# Designing a minibinder against an MmcQ/YjbR family protein

The target is an MmcQ/YjbR family DNA-binding protein from unclassified Lachnospiraceae.

Target sequence: MDLREDVEKYIKKKYKASPEYLWKRYPDYAVFRHEDNRKWFAIIMDVDSDKLGLPGTERIDIIDVKIDDLMLRDILLQQKGFLPAYHMNKGSWITILLDGTVKVDEICNMIDASFLDTASKKKKDKFRQPKEWLVPANPKYYDIEHAFDETDEID

Starting minibinder: GIYMELDEEALEKLRKILKSKDYDIPLMLDLVVEEKDGKLYYELEVAYGDIDFTIGFYADNPKAKEAFELVKELKKKFY

In silico complex, binder last:
Amino acid sequence: MDLREDVEKYIKKKYKASPEYLWKRYPDYAVFRHEDNRKWFAIIMDVDSDKLGLPGTERIDIIDVKIDDLMLRDILLQQKGFLPAYHMNKGSWITILLDGTVKVDEICNMIDASFLDTASKKKKDKFRQPKEWLVPANPKYYDIEHAFDETDEID
Amino acid sequence: GIYMELDEEALEKLRKILKSKDYDIPLMLDLVVEEKDGKLYYELEVAYGDIDFTIGFYADNPKAKEAFELVKELKKKFY
């Protein structure tokens, strides 16, 4: 009944993304982000049911995913287990219950959509075209880029 | 949420959150950087309770340094 473990395994296996725990006061809140542009594509939280407008006071797991398409969000919000985004921007995000109300395959489809929508345009364009120009025109740019990636000072 | 340019109103929204004493509301900050027109372009998504907005700006915006300092202070306070 706890789908959180299954969803985290799916994200790790498919996207090689590990959970990041950013908040000391919310140690179980897990952020999943792209490695290159650092954009968030999923957040898993444990939340009291009453804070979601649900009956009872049990803590349940939820996942927030980014769904920018207004019409798609409106359709999803009419289905059981989909809620207005909890804590995230309601104009861009949606909450999905991880209590068994929504099938795991459907949750994974939503994660896939969020991942694709949040991927960098530069990264998408790079993978669409073969880079016959893989030999660097200026090798010092390679060193600069790898140094920044390894230091990760922006985090 | 509201999309806004990086201006004094956007900075004041960030400062208002920084002054908040309500630590039981998590602050959601997602700062994305892309290269756009040969320049670094940032989008900062902010959600805090009922407050949500997105600030878009190029790195050469004259208020960019102040915005980054506020983001650092916000992370220090809430994370």

Every structure and binding effect here comes from computation, not from measurement.

## The binder's loop and neighboring strands

Do L27V and D52E reduce predicted binding to the target?

Result: Yes, they reduce it sharply. In the starting design, the backbone of binder loop residue Leu27 hydrogen-bonds to target Trp23, while Asp52, on strand 4, rests against target Asn89. Valine branches closer to the backbone and glutamate lengthens the acid, but this candidate cannot be placed reliably, so either could be responsible.

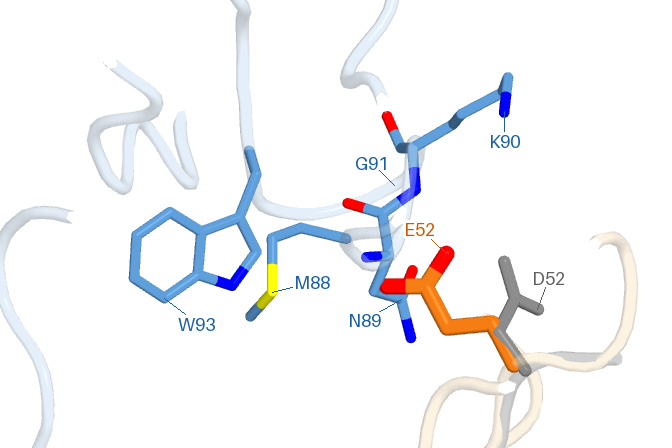
D52E near target Met88, Asn89 and Lys90, overlaid on the earlier pose, with the old side chain gray, the new one orange and target residues blue. These views use one predicted model apiece and draw its polar contacts as dashes; a bond that most other predictions lack is treated as absent in the text.

Do Y23F and L27E hurt the binder's predicted binding?

Result: Yes, they hurt it badly, leaving no trustworthy pose. Binder Tyr23, which lies against target Arg25, loses its hydroxyl, and Leu27 trades a hydrocarbon for a charge. An acid may be unwelcome so near target Trp23, though that is only an inference.

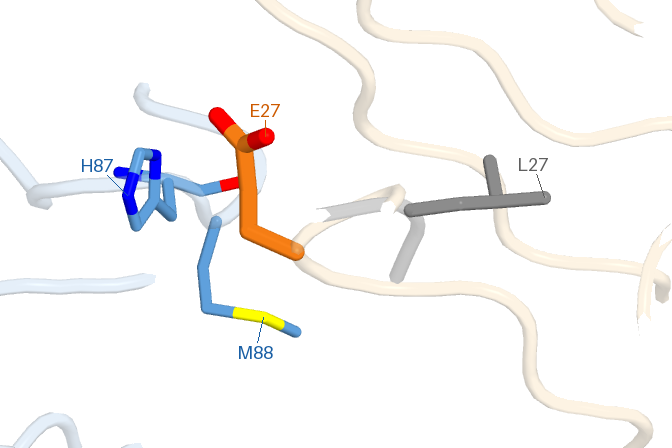
L27E beside target His87 and Met88, overlaid on the earlier pose.

Would M28L and V32Q be a step backward?

Result: Yes, predicted binding worsens greatly, and the placement becomes uncertain. On strand 2, binder Met28 nestles among target Trp23, Trp40, His87 and Met88, and Val32 leans on target Lys39. Branched leucine may fit that cluster less well than flexible methionine, but the polar glutamine could also matter.

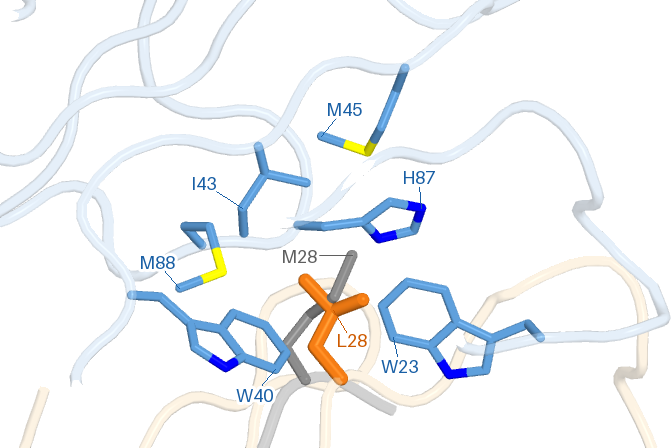
M28L among target Trp23, Trp40, His87 and Met88.

Do D24E, I25A and F53W reduce predicted binding?

Result: Yes, by a large margin. Binder Asp24 makes a backbone hydrogen bond to target Tyr26, Ile25 only grazes that ring, and Phe53, on strand 4, has no lasting contact. With no dependable pose, the contacts offer no explanation, though the loop's shape or the binder's own packing may be disturbed.

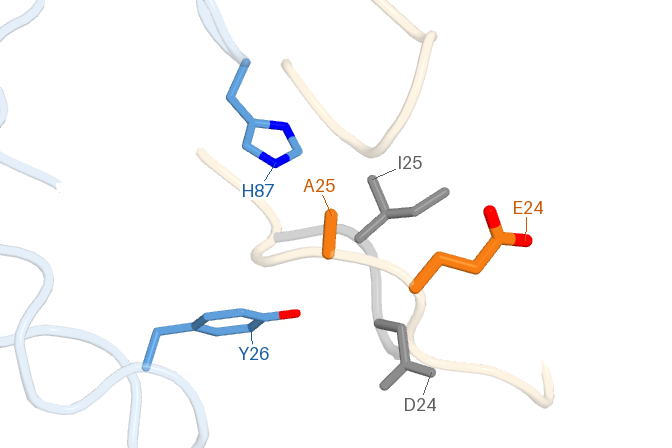
D24E and I25A near target Tyr26 and His87.

Do P26N, V32F and E45D hurt predicted binding?

Result: Yes, severely, and no convincing pose emerges. Binder Pro26 sits against target Tyr26 and His87, Val32 touches target Lys39, and Glu45, on strand 3, forms a salt bridge with target Lys66. This candidate removes a rigid ring, adds bulk and shortens an acid all at once, and any of these could be costly.

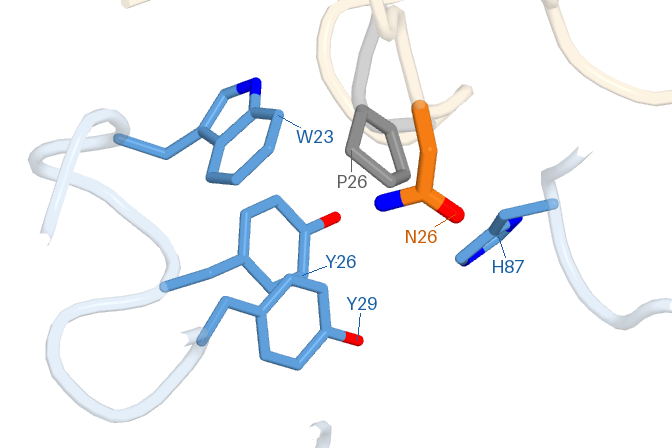
P26N among target Trp23, Tyr26, Tyr29 and His87, overlaid on the earlier pose.

Would L27I and M28A be a step backward?

Result: Yes, predicted binding worsens. Binder Ile27 keeps the backbone bond to target Trp23. Ala28 still touches target Trp40, His87 and Met88 but no longer reaches Trp23, suggesting that methionine's length is useful. The pose shifts, and a new hydrogen bond from binder Asp52 to the backbone of target Lys90 evidently does not compensate.

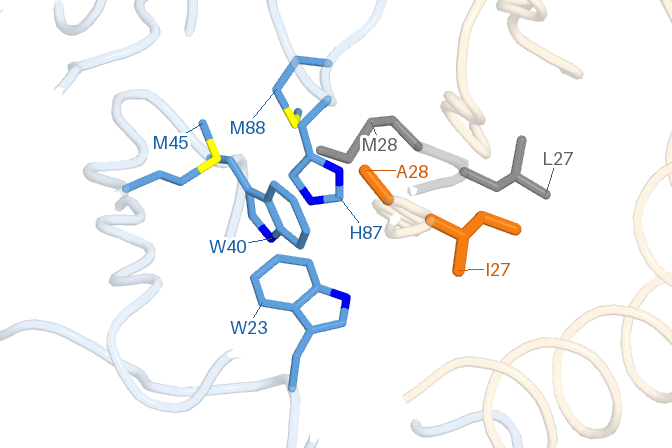
M28A and L27I beside target Trp23, Trp40, His87 and Met88.

Do D30A and D52S reduce predicted binding?

Result: Yes, they reduce it greatly, and the complex cannot be modelled with confidence. Binder Asp30, on strand 2, lies against target Trp40 and hydrogen-bonds to its backbone, a bond alanine's side chain cannot make. Serine also shortens binder position 52 beside target Asn89, so the causes remain entangled.

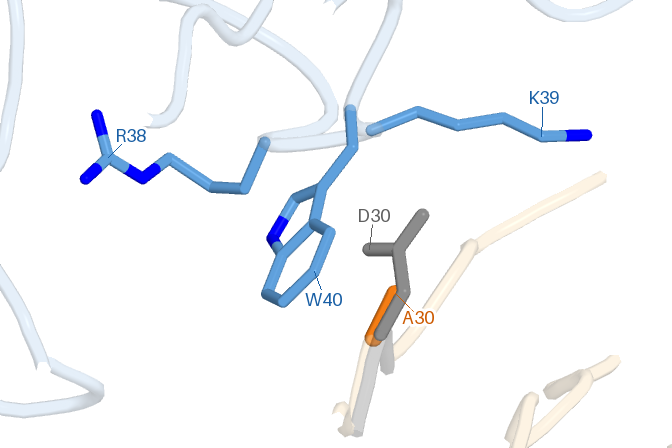
D30A near target Arg38, Lys39 and Trp40, overlaid on the earlier pose.

## The far end of strand 2, the loop and the tail

Do I25V and E34D hurt predicted binding?

Result: No, they help a great deal. Binder Val25 brushes target Tyr26 much as isoleucine does. On strand 2, Glu34 has no persistent partner, whereas Asp34 meets target Ser120 and hydrogen-bonds to the backbone of Lys121. Binder Val33 also settles against target Asn37. The shorter acid plausibly seats this end of the strand better, although it is not tested alone. Both replacements carry forward, and this candidate becomes the current lead.

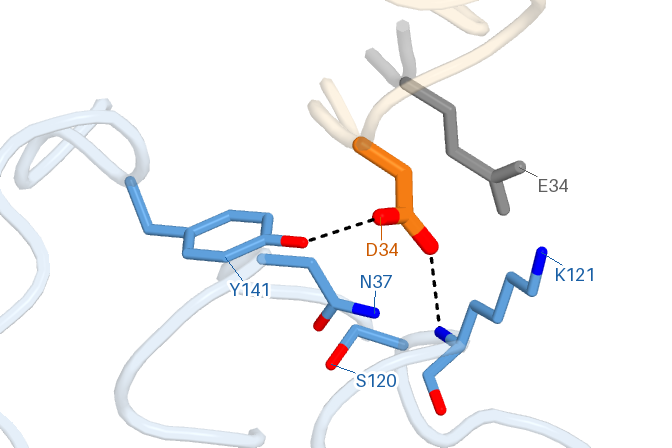
E34D among target Asn37, Ser120, Lys121 and Tyr141.

Would K72H and Y79S be a step backward?

Result: Yes, predicted binding falls far below the current lead's, with no reliable pose. Binder Lys72, in helix 2, has no regular contact with the target, while the C-terminal Tyr79 rests on target Leu22 and Trp23. Serine may be too short to cover that patch, or histidine may unsettle the helix.

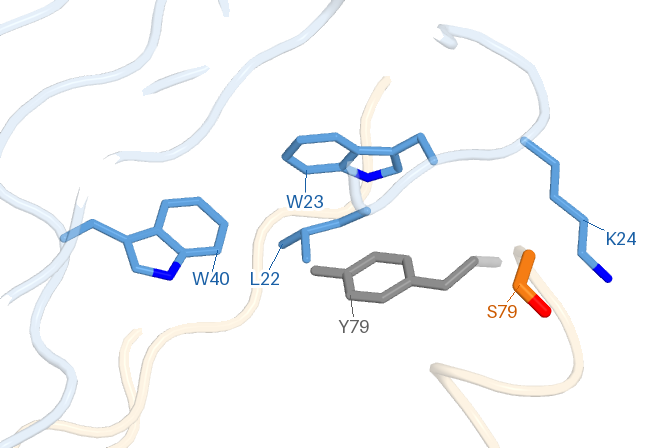
Y79S near target Leu22, Trp23, Lys24 and Trp40, overlaid on the earlier pose.

Do V25D, L40E and Y79Q reduce predicted binding?

Result: No, they increase it. Binder Asp25 skims target Tyr26 and now His87, while position 40, on strand 3, stays out of steady contact. Gln79 keeps target Leu22 but gives up Trp23, so an aromatic ring is not essential there. The pose shifts, and the contacts do not reveal which replacement helps. All three enter the current lead.

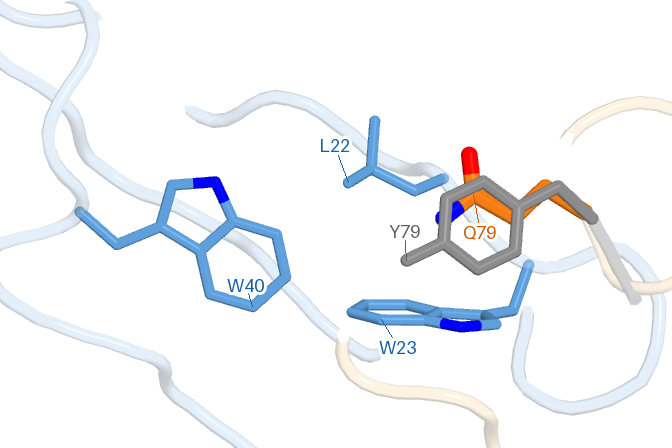
Y79Q beside target Leu22, Trp23 and Trp40.

Do D25T and Y48L hurt predicted binding?

Result: Yes, they hurt it greatly. Binder Thr25 keeps only a light touch on target Tyr26, and neither residue at position 48, on strand 3, engages the target consistently. Farther away, binder Val33 loses its packing and backbone bond with target Asn37, and Asp34 leaves target Ser120. Salt bridges appear from binder Glu43 to target Lys39 and from binder Asp50 to target Lys90, apparently without making up the loss. The effect seems indirect, perhaps through the binder's sheet.

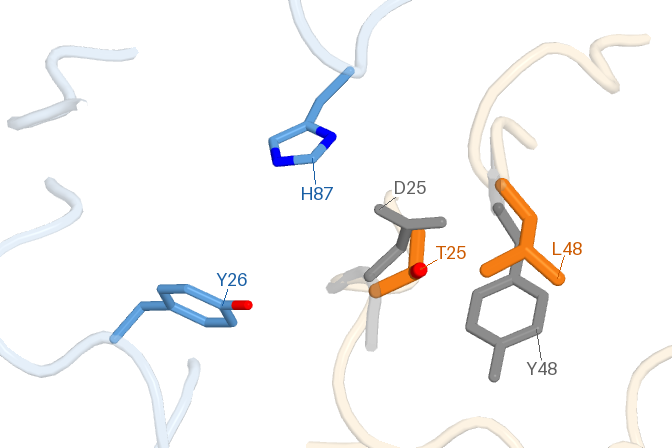
D25T and Y48L, with target Tyr26 and His87.

Would D25T and V32G be a step backward?

Result: No, they are a predicted step forward. Binder Thr25 now makes no sustained contact, and Gly32 only skims target Asn37 and Lys39, where valine sits snugly. Salt bridges form from binder Asp24 to target Arg25, and from binder Asp34 and Glu43 to target Lys39. In exchange, binder Glu45 lets go of Lys39, Asp34 leaves target Ser120, and Asp30 loses a hydrogen bond to target Trp40 while keeping the one to its backbone.

Removing valine may give the lysine room to meet new acidic partners. Since D25T appears here too, the previous setback more likely involves Y48L. Thr25 and Gly32 join the current lead.

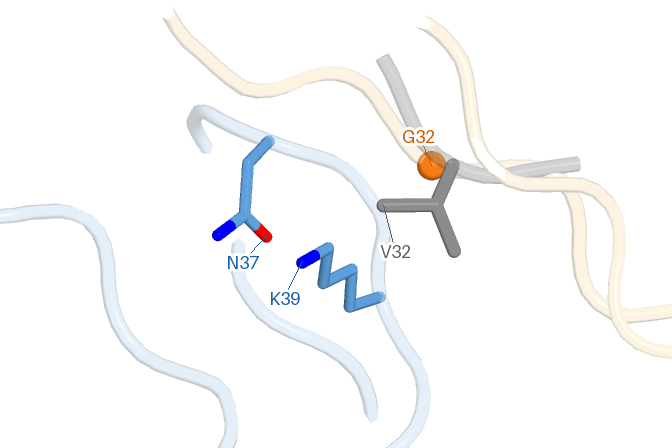
V32G beside target Asn37 and Lys39.

## The face against target Trp40 and Met88

Do L29D, D30Y and A47E reduce predicted binding?

Result: Yes, drastically, and no credible pose remains. Binder Leu29 only grazes target Trp40, Asp30 bonds to that residue's backbone, and Ala47, on strand 3, touches target Met88. The replacements put charges at two nonpolar positions and a bulky ring in place of a compact acid, any of which might spoil the fit.

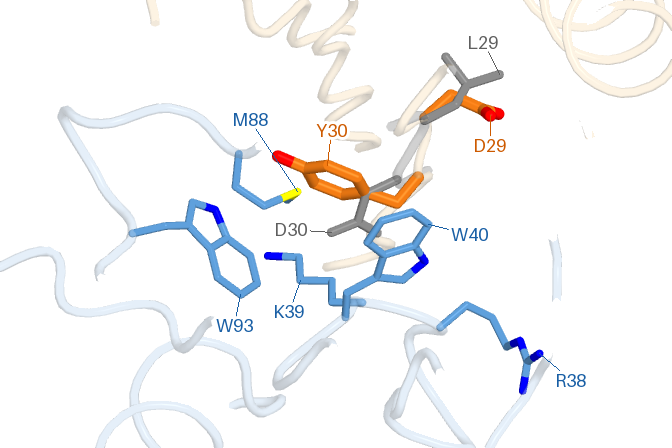
D30Y and L29D near target Lys39, Trp40, Met88 and Trp93, overlaid on the earlier pose.

Do M28N and A47Y hurt predicted binding?

Result: Yes, substantially. Binder Asn28 keeps target Trp40 and hydrogen-bonds to the backbone of His87, but loses methionine's packing with Trp23, His87 and Met88. Tyr47 spreads beyond target Met88 to His87 and Asn89. Meanwhile, binder Val33 no longer lies against target Asn37, and binder Glu43 releases target Lys39. A polar bond is probably a poor trade for filling this largely nonpolar cluster, though tyrosine's bulk may also contribute.

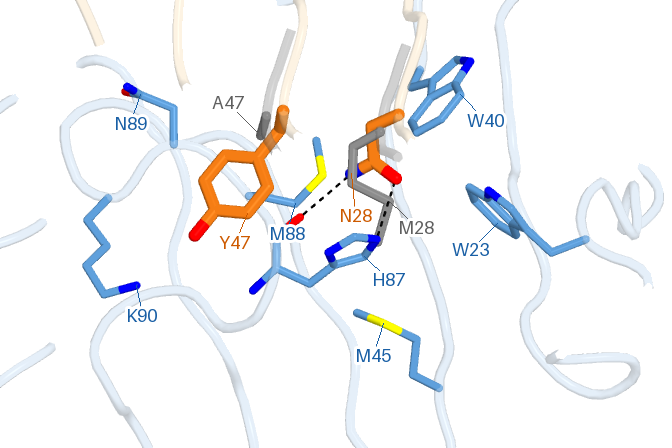
M28N and A47Y among target Trp23, Trp40, His87, Met88 and Asn89.

## The edges of the interface

Would D30L, D34E and Q79W be a step backward?

Result: Yes, predicted binding worsens greatly. Binder Leu30 stays against target Trp40 but loses the hydrogen bond to its backbone, while Glu34 preserves the salt bridge with target Lys39. Trp79 extends from target Leu22 to Trp23 and Trp40 and adds a backbone bond with Lys24, yet binder Pro26 loses touch with Trp23. Losing Asp30 is a plausible cause, since every candidate without it fares badly, though always alongside other replacements.

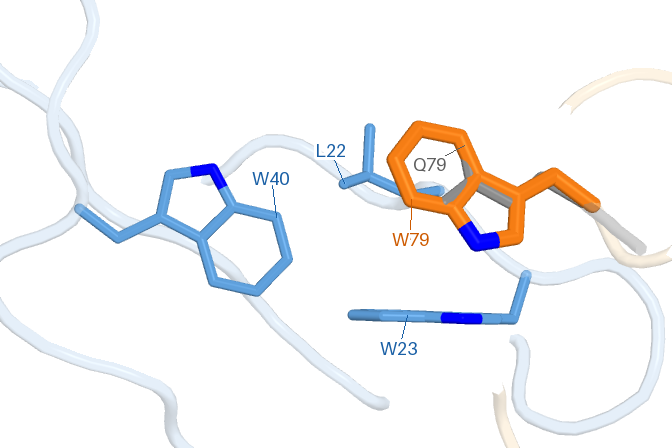
Q79W beside target Leu22, Trp23 and Trp40.

Do G32V and Q79Y reduce predicted binding?

Result: Yes, they reduce it. Restored binder Val32 presses against target Asn37 and Lys39, and Tyr79 adds target Trp23 and a backbone bond with Lys24. Binder Asp30 regains a hydrogen bond to target Trp40, and Asp34 returns to target Ser120 and Lys121. However, binder Asp34 and Glu43 lose their salt bridges to Lys39, and Glu45 loses its hydrogen bond to target Trp93. This fits the idea that valine obstructs the pairing with Lys39, without clearing tyrosine.

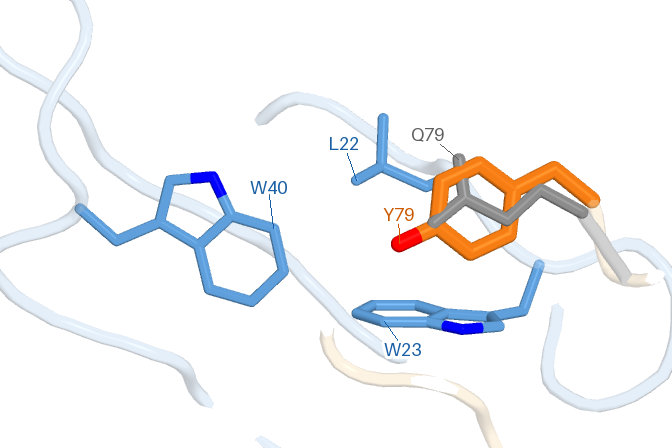
Q79Y beside target Leu22, Trp23 and Trp40.

Do D7N and Y23P hurt predicted binding?

Result: No, it is essentially unchanged. Binder loop position 7 has no stable contact either way, and Pro23 only brushes target Arg25, as tyrosine does in the current lead. Binder Val33 loses its packing against target Asn37 at little apparent cost. Neither replacement is kept.

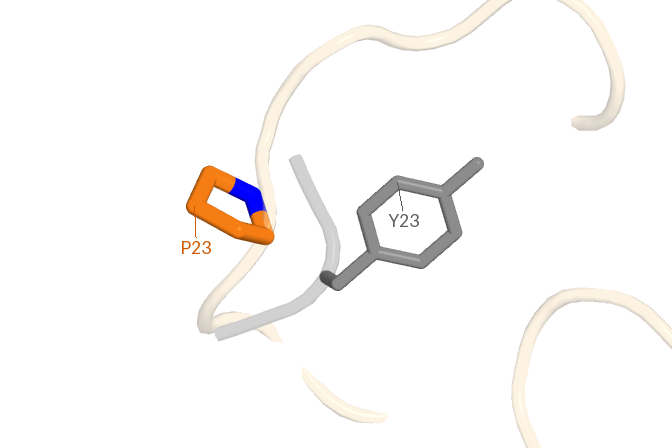
Y23P, with no target residue near enough to be drawn.

## What this target wants from a binder

The best design is the candidate made with D25T and V32G. Relative to the start it carries I25T, V32G, E34D, L40E and Y79Q, and it is predicted to bind far better, with a confidently modelled interface.

Final sequence: GIYMELDEEALEKLRKILKSKDYDTPLMLDLGVDEKDGKEYYELEVAYGDIDFTIGFYADNPKAKEAFELVKELKKKFQ

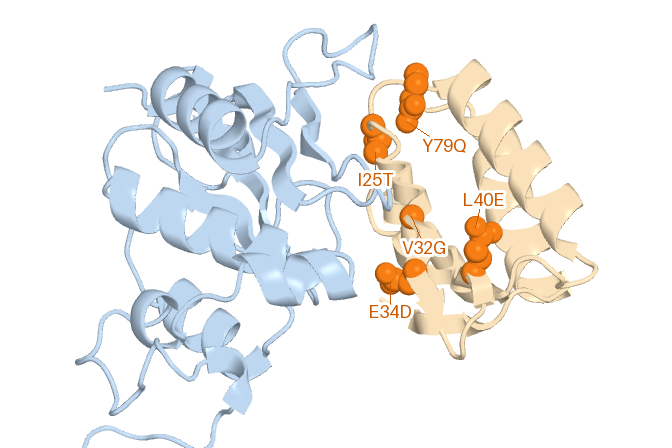
The final complex, with the target pale blue, the binder pale orange and side chains that differ from the start as orange spheres.

Because replacements always come in groups, preferences at single positions are inferences. At the center, the predictions favor a long, flexible, nonpolar Met28 among target Trp23, Trp40, His87 and Met88. Beside it, they favor binder Pro26 against the target's aromatic rings, a small Ala47 against Met88, and Asp30 bonded to the backbone of Trp40. The backbones of binder Asp24, Leu27 and Val33 hold target Tyr26, Trp23 and Asn37, respectively.

Around that center, the predictions favor binder acids: Asp24 for target Arg25, Asp34 and Glu43 for Lys39, Glu45 for Lys66 and Trp93, and Asp52 for Asn89. Binder Gly32 appears to leave room around Lys39, and Gln79 suffices against target Leu22.

The predictions disfavor shortening, branching or adding polarity at binder position 28, replacing Asp30, and putting bulk or charge at position 47. They also advise caution with residues that lack a target partner, such as binder Tyr48, and with large rings at the tail, where extra contact does not come with better predicted binding.